# Swapping residues in a nanobody against molybdopterin synthase

Our target is the catalytic subunit of bacterial molybdopterin synthase.

Target sequence: MKLSLDKLIEKIKMHPEIGMIACHLGIVRGYSKSGEPIKYLKVKYNRRALIEIVNDLKRKPGIKEILVEIAEGERQIGEWIMVVLVAGDTREHTFLVLQQLVDLIKKKVTEKEEY

Starting nanobody, numbered sequentially along its chain: EVQLVESGGGLVQAGGSLRLFCAASGFTVSKYEVAWLRQAPGKRREWVADIDEDGSTNYADSVKDRFTISRDNAKNTVSLQMNSLKPEDTAIYFCARDNGEDGVRIRDGTSGYVYWGQGTQVTVSS

In silico complex, binder last:
């Protein structure tokens, strides 16, 4: 199933203090972090950890909304695996939180097997 | 209390049709993603189809064009019409609801669903 950026953006509840929406689109690469070729991934997520991270980061200065939609199971090369939106007041606040969120998802939420 | 109760399962011959129903209580079905998942003997539970808040539907490739998920807001139910059934569709079918309002959705697997029914058995004989 293909993730949808347009539908996710439409879910953001607009607020007068929102000055930008930053997006991360995670795409499955054809090689591992160590440079080895891969054919596909199997991925699973820790739901509780993800919710806790999102709730924590929503409380950061200038952050108004965080939406995350991610795909679980077998993922093929080139598929969108993750869409992350952060709506905030300024670039500095928003990009910082987006980077922290994606790093935490990869470090604490994602469990993947490369094939 | 959120509850999901499946019904409509049974024995059917290959090529036949069956309609499953999911009765929801404790929440309004049109405000959440509701999904059907299934577990065949000896296999992991797999996602089959879902219907989003806005009425958009999604299907696993293995059931696309044979299964139709739909929603009856007046009865607060979600249903799964299963046509052209095959022996490999034999499984326990579960109705499930997503995590709700935390801004997080996990698609195409099991980790995104918080509330589950007890399941209804579908057996497709050759």

However plausible they look, the structures and binding effects we discuss are computed, not measured.

## R107K and S111A

We begin with R107K plus S111A versus the starting design: a large predicted advantage to the start. In the binder's CDR3 loop, Arg107 makes a salt bridge with target Glu69, while Ser111 hydrogen-bonds to target Lys44, Glu72 and the Tyr45 backbone. Lysine keeps the charge but changes its geometry, and alanine has no hydroxyl. The variant cannot be placed reliably, and either swap could be responsible.

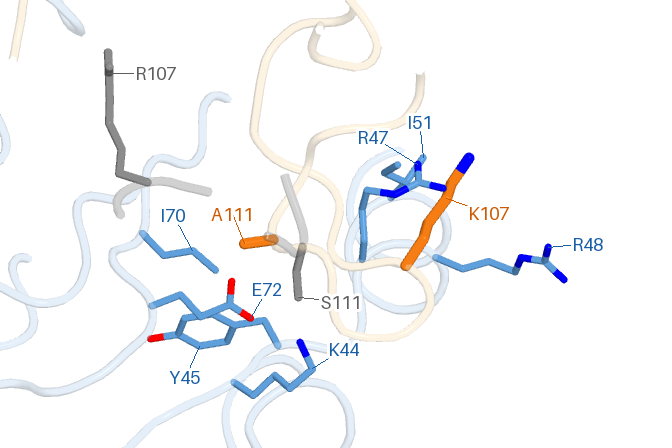
R107K and S111A overlaid on the earlier pose near target Lys44, Tyr45 and Glu72, with old side chains gray, new ones orange and target residues blue. Dashes in these pictures mark polar contacts in a single prediction; the discussion ignores those that don't recur across predictions.

## D108V

Upon D108V, the complex is predicted to form far less readily. Binder Asp108 rests against target Met1 and makes a salt bridge with target Arg75. Valine yields no trustworthy pose; perhaps a branched, nonpolar side chain suits this spot poorly. We keep the starting design.

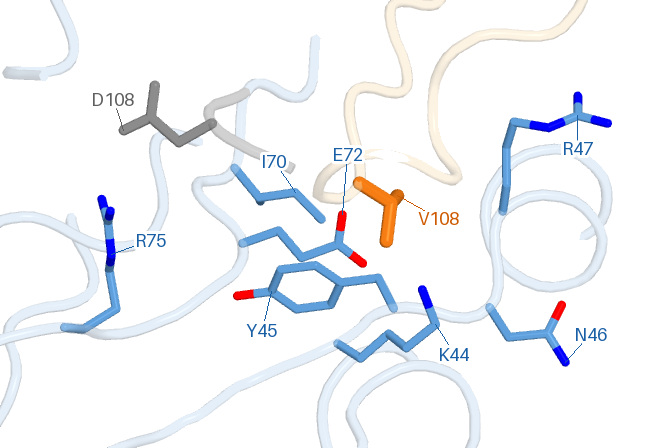
D108V overlaid on the earlier pose, with target Glu72 and Arg75.

## G103Y and D108S

If we introduce G103Y and D108S, we see tighter predicted binding. Binder Tyr103 keeps glycine's backbone hydrogen bond with target Val68, and its side chain reaches a target helix, lying against Val54 and hydrogen-bonding to Asn55. Binder Ser108 trades the salt bridge for a hydrogen bond to the target's Glu72 backbone.

Elsewhere, binder Asp102 and Arg105 lose their packing against target Ile51 and Glu69, respectively. This round cannot divide the credit, and both swaps enter the running best.

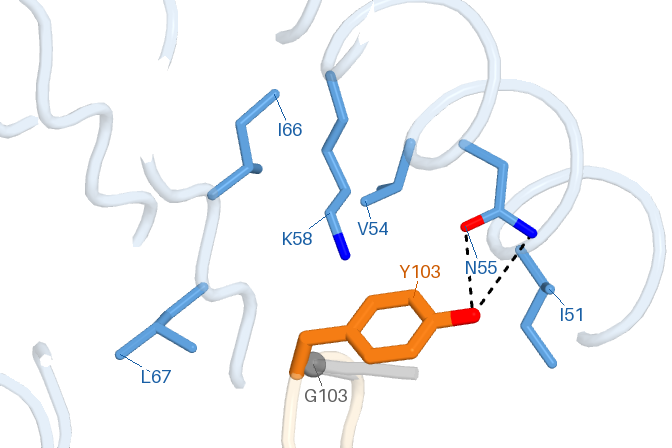
G103Y with target Val54, Asn55 and Lys58.

## I106T

I106T versus the running best: a large predicted advantage to the running best. Binder Ile106 nestles among target Tyr45, Arg47, Leu50, Ile70 and Glu72. Threonine gives no dependable pose. Being smaller and polar, it probably fills this partly hydrophobic site poorly.

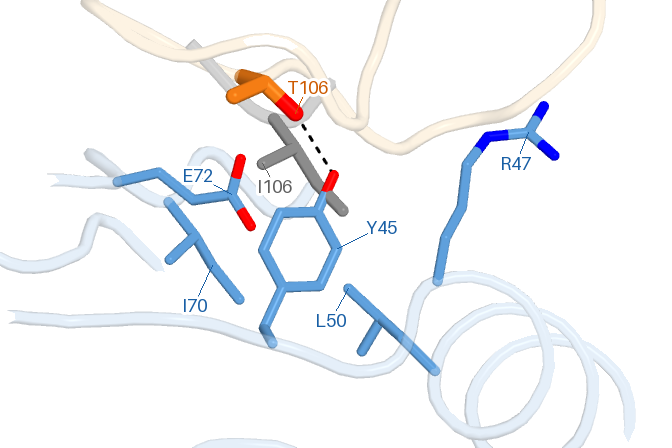
I106T among target Tyr45, Arg47, Leu50, Ile70 and Glu72.

## Y59W

Upon Y59W, the modelled complex forms about as readily. Tyrosine at this CDR2 position only grazes target Met1, and so does tryptophan, so the larger ring seems to have little to work with. We keep tyrosine.

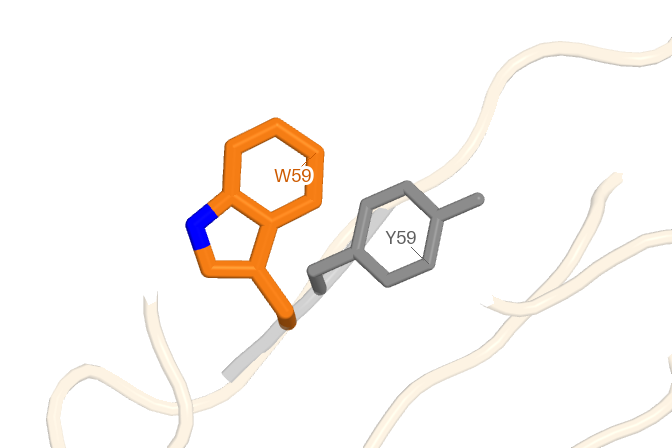
Y59W, with no target residue near enough to draw.

## G112A

Introduce G112A, and we see tighter computed binding. Alanine, like glycine, only brushes target Arg47, so its own contacts don't explain the gain. Elsewhere, binder Glu101 now packs against target Ile51, and binder Arg105 regains target Glu69. Alanine may steady the loop by restricting its backbone. We carry it forward with G103Y and D108S.

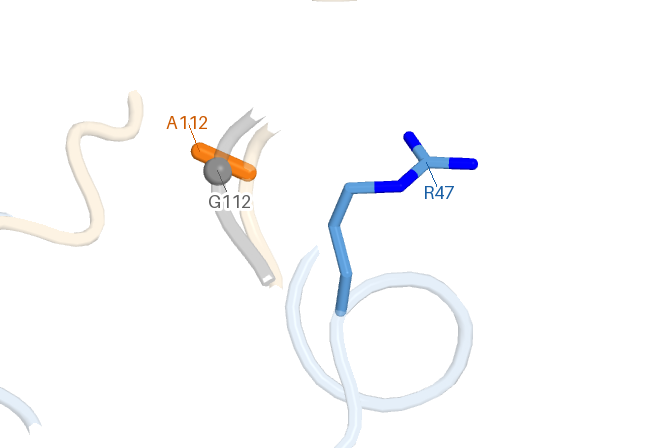
G112A beside target Arg47.

## N58R

N58R against the running best: the prediction strongly favors the running best. Asn58, in CDR2, leans on target Met1, whereas the arginine variant finds no convincing placement. A long, positive side chain may be hard to accommodate beside the target's amino terminus.

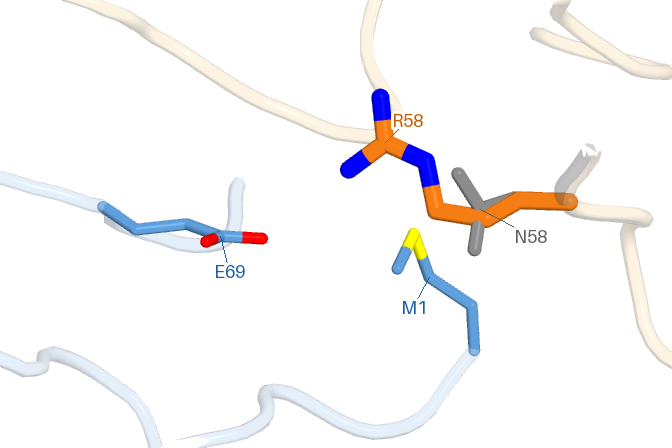
N58R overlaid on the earlier pose, with target Met1 and Glu69.

## S56E and N99Q

With S56E and N99Q, the complex is expected to form far less readily. Binder Ser56 only skims target Lys7, as binder Asn99 does target Arg47. Both swaps lengthen a side chain, and you might picture glutamate pairing with that lysine, but no reliable pose emerges. Such faint contacts don't explain the loss, and we keep neither swap.

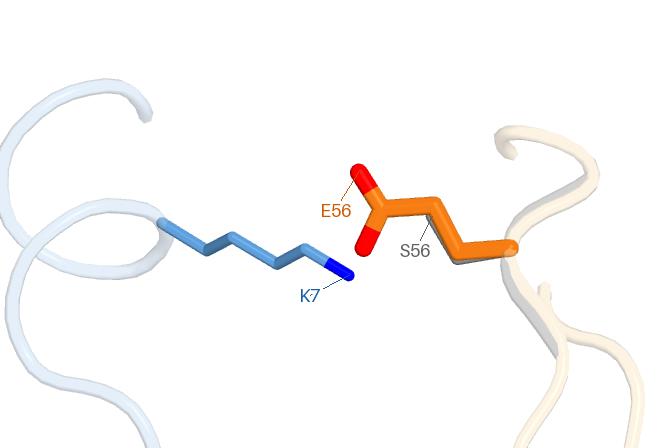
S56E overlaid on the earlier pose beside target Lys7.

## S111L

If we introduce S111L, we see much looser predicted binding. Binder Ser111 hydrogen-bonds to the target's Tyr45 backbone and to its Glu72. The variant's placement is uncertain, but leucine removes the hydroxyl and adds bulk. Alanine also lacked that hydroxyl in our opening pair, which fits a need for a small polar residue. Serine stays.

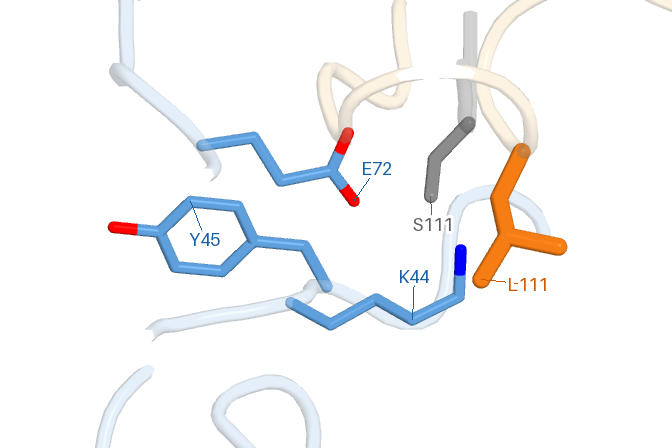
S111L overlaid on the earlier pose, with target Lys44, Tyr45 and Glu72.

## S108W

S108W versus the running best: a wide computed margin for the running best. By now, binder Ser108 makes only glancing contact with target Met1, Glu72 and Arg75. That might look like room to grow, yet tryptophan gives no credible pose. Its ring may be too bulky for this part of the loop.

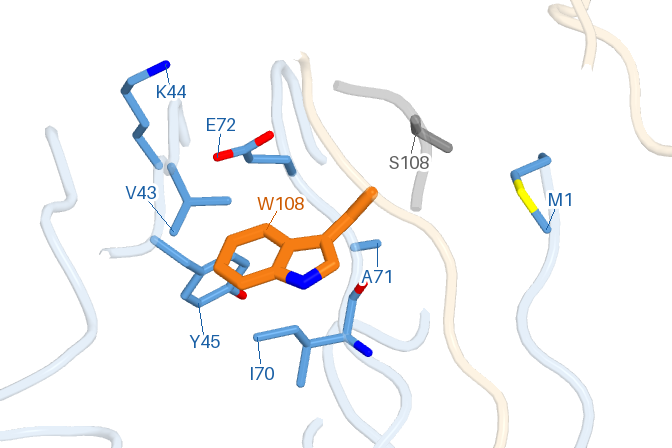
S108W overlaid on the earlier pose, with target Met1, Lys44, Ala71 and Glu72.

## S108D

Upon S108D, the predicted complex forms far less readily. This restores the aspartate that once paired with target Arg75, but now the binder cannot be positioned with confidence. So serine, despite its light contacts, matters in a binder carrying Tyr103 and Ala112, and we keep it. Perhaps the altered loop no longer accommodates a carboxylate here.

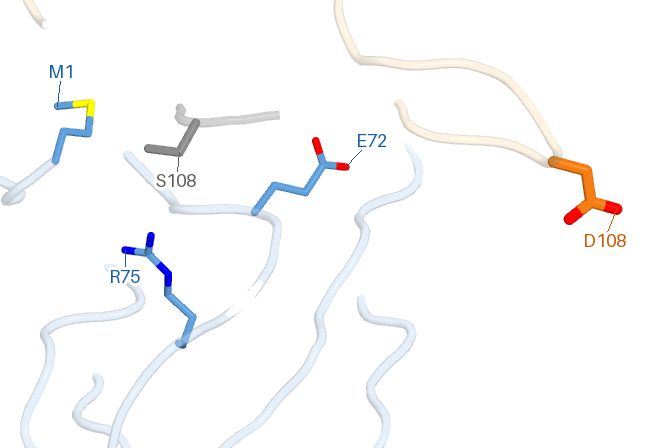
S108D overlaid on the earlier pose, with target Met1, Glu72 and Arg75.

## G109Q

Introduce G109Q, and modelled binding becomes much looser. Binder Gly109 hardly meets target Glu72, and glutamine leaves the pose unresolved. Direct contacts say little here. Glycine may permit a backbone bend that glutamine resists, and it stays.

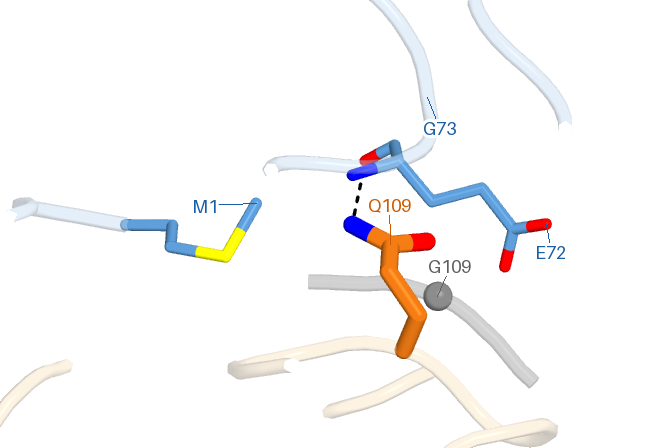
G109Q with target Met1, Glu72 and Gly73.

## S108T

S108T versus the running best: a large predicted advantage to the running best. Where serine touches lightly, binder Thr108 packs against target Met1 and hydrogen-bonds to the target's Glu72 backbone. But binder Glu101 loses target Ile51, and binder Arg107 loses its packing against target Leu3. Threonine branches close to the backbone, as valine does, and may shift the loop at a cost that outweighs its local gains.

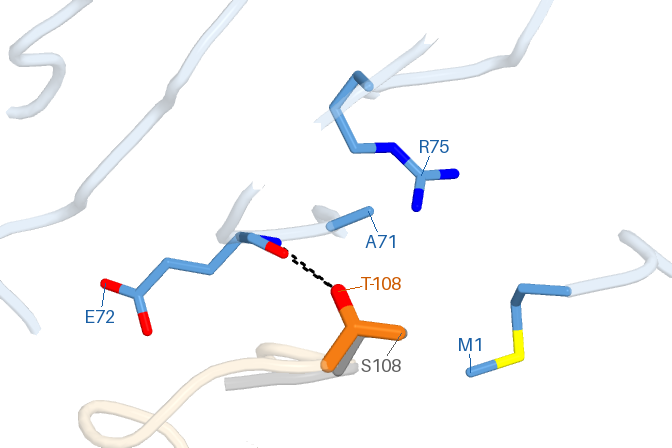
S108T with target Met1, Ala71, Glu72 and Arg75.

## V104L and R107W

With V104L and R107W, the complex is computed to form far less readily. Binder Val104 fits against target Leu50, Ile51 and Val54. Binder Arg107 lies along target Met1 and Leu3 and pairs with target Glu69. Leucine changes the shape and tryptophan removes the charge, and no clear pose results. Either could hurt, and we keep neither.

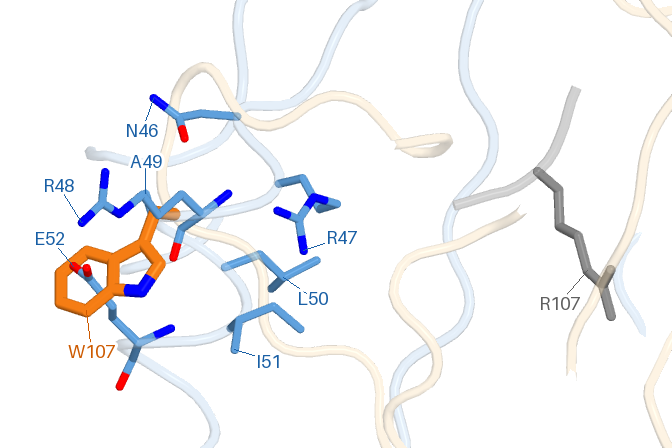
R107W overlaid on the earlier pose, with target Arg47, Leu50 and Ile51.

## N99D and Y103L

If we introduce N99D and Y103L, we see much looser predicted binding. Binder Asp99 turns a faint contact with target Arg47 into a salt bridge, but binder Glu101 loses its own bridge to that arginine. Binder Leu103 keeps the backbone bond with target Val68 while giving up tyrosine's contacts with target Val54 and Asn55. Either loss could matter, and we drop the pair.

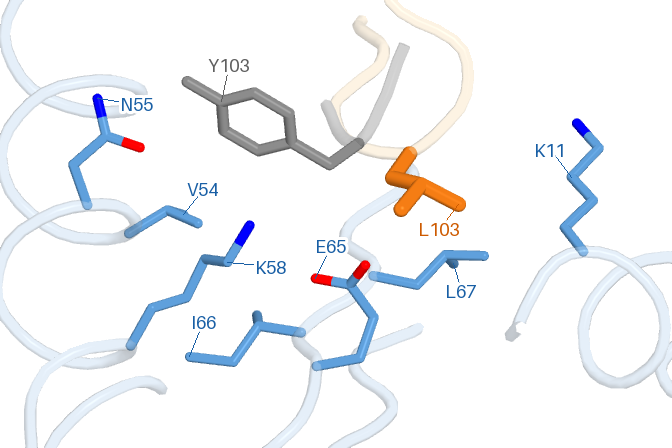
Y103L with target Val54, Asn55 and Leu67.

## N99S and Y103H

N99S plus Y103H versus the running best: the running best is far ahead in predicted binding. Binder Ser99 hydrogen-bonds to target Arg47. Binder His103 keeps the backbone bond but rests on target Leu67 instead of Val54 and Asn55. Binder Asp52 and Asn58 pick up target Lys2, yet binder Glu101 loses target Arg47 and Ile51, and binder Arg107 loses target Leu3. Both rounds that change positions 99 and 103 suggest that contact with the target helix matters, though neither isolates a swap.

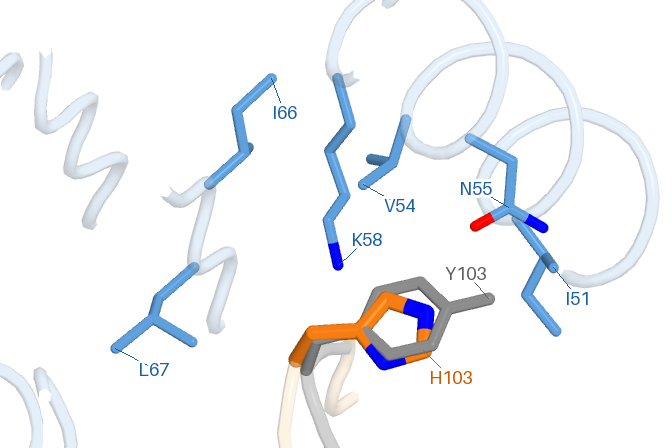
Y103H with target Val54, Asn55 and Leu67.

## What the predictions favor

Our best design overall carries G103Y, D108S and G112A, and is predicted to bind far better than the start, with a confidently modelled interface.

Final sequence: EVQLVESGGGLVQAGGSLRLFCAASGFTVSKYEVAWLRQAPGKRREWVADIDEDGSTNYADSVKDRFTISRDNAKNTVSLQMNSLKPEDTAIYFCARDNGEDYVRIRSGTSAYVYWGQGTQVTVSS

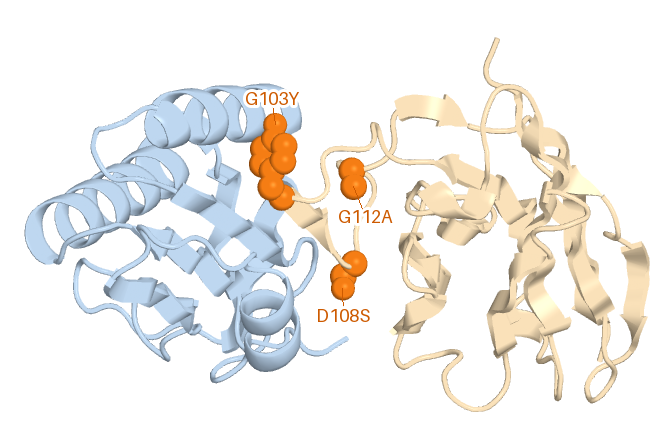
The whole final complex, with the target pale blue, the binder pale orange and the side chains changed by G103Y, D108S and G112A as orange spheres.

So what does this target want? The predictions favor a CDR3 that runs along a target strand, with binder positions 103, 105 and 107 bonding backbone to backbone with target Val68, Ile70 and Glu72. They favor hydrophobic side chains at binder 104 and 106, around target Leu50, and a tyrosine at 103 that both packs and hydrogen-bonds against the helix.

Around that core, the favored binder matches charges, its Glu101 with target Arg47 and its Arg107 with target Glu69, though neither pairing is tested alone. Its small hydroxyl-bearing residues, Thr110 and Ser111, supply hydrogen bonds, and its Trp47 and Asn58 rest against target Met1.

The predictions also favor small residues where the loop scarcely meets the target: serine at 108, glycine at 109 and alanine at 112. They advise against bulk, branching or negative charge at 108 in this loop, a small polar residue at 106, leucine at 111 and arginine at 58. And they caution against any new contact that comes at the cost of existing ones along the loop.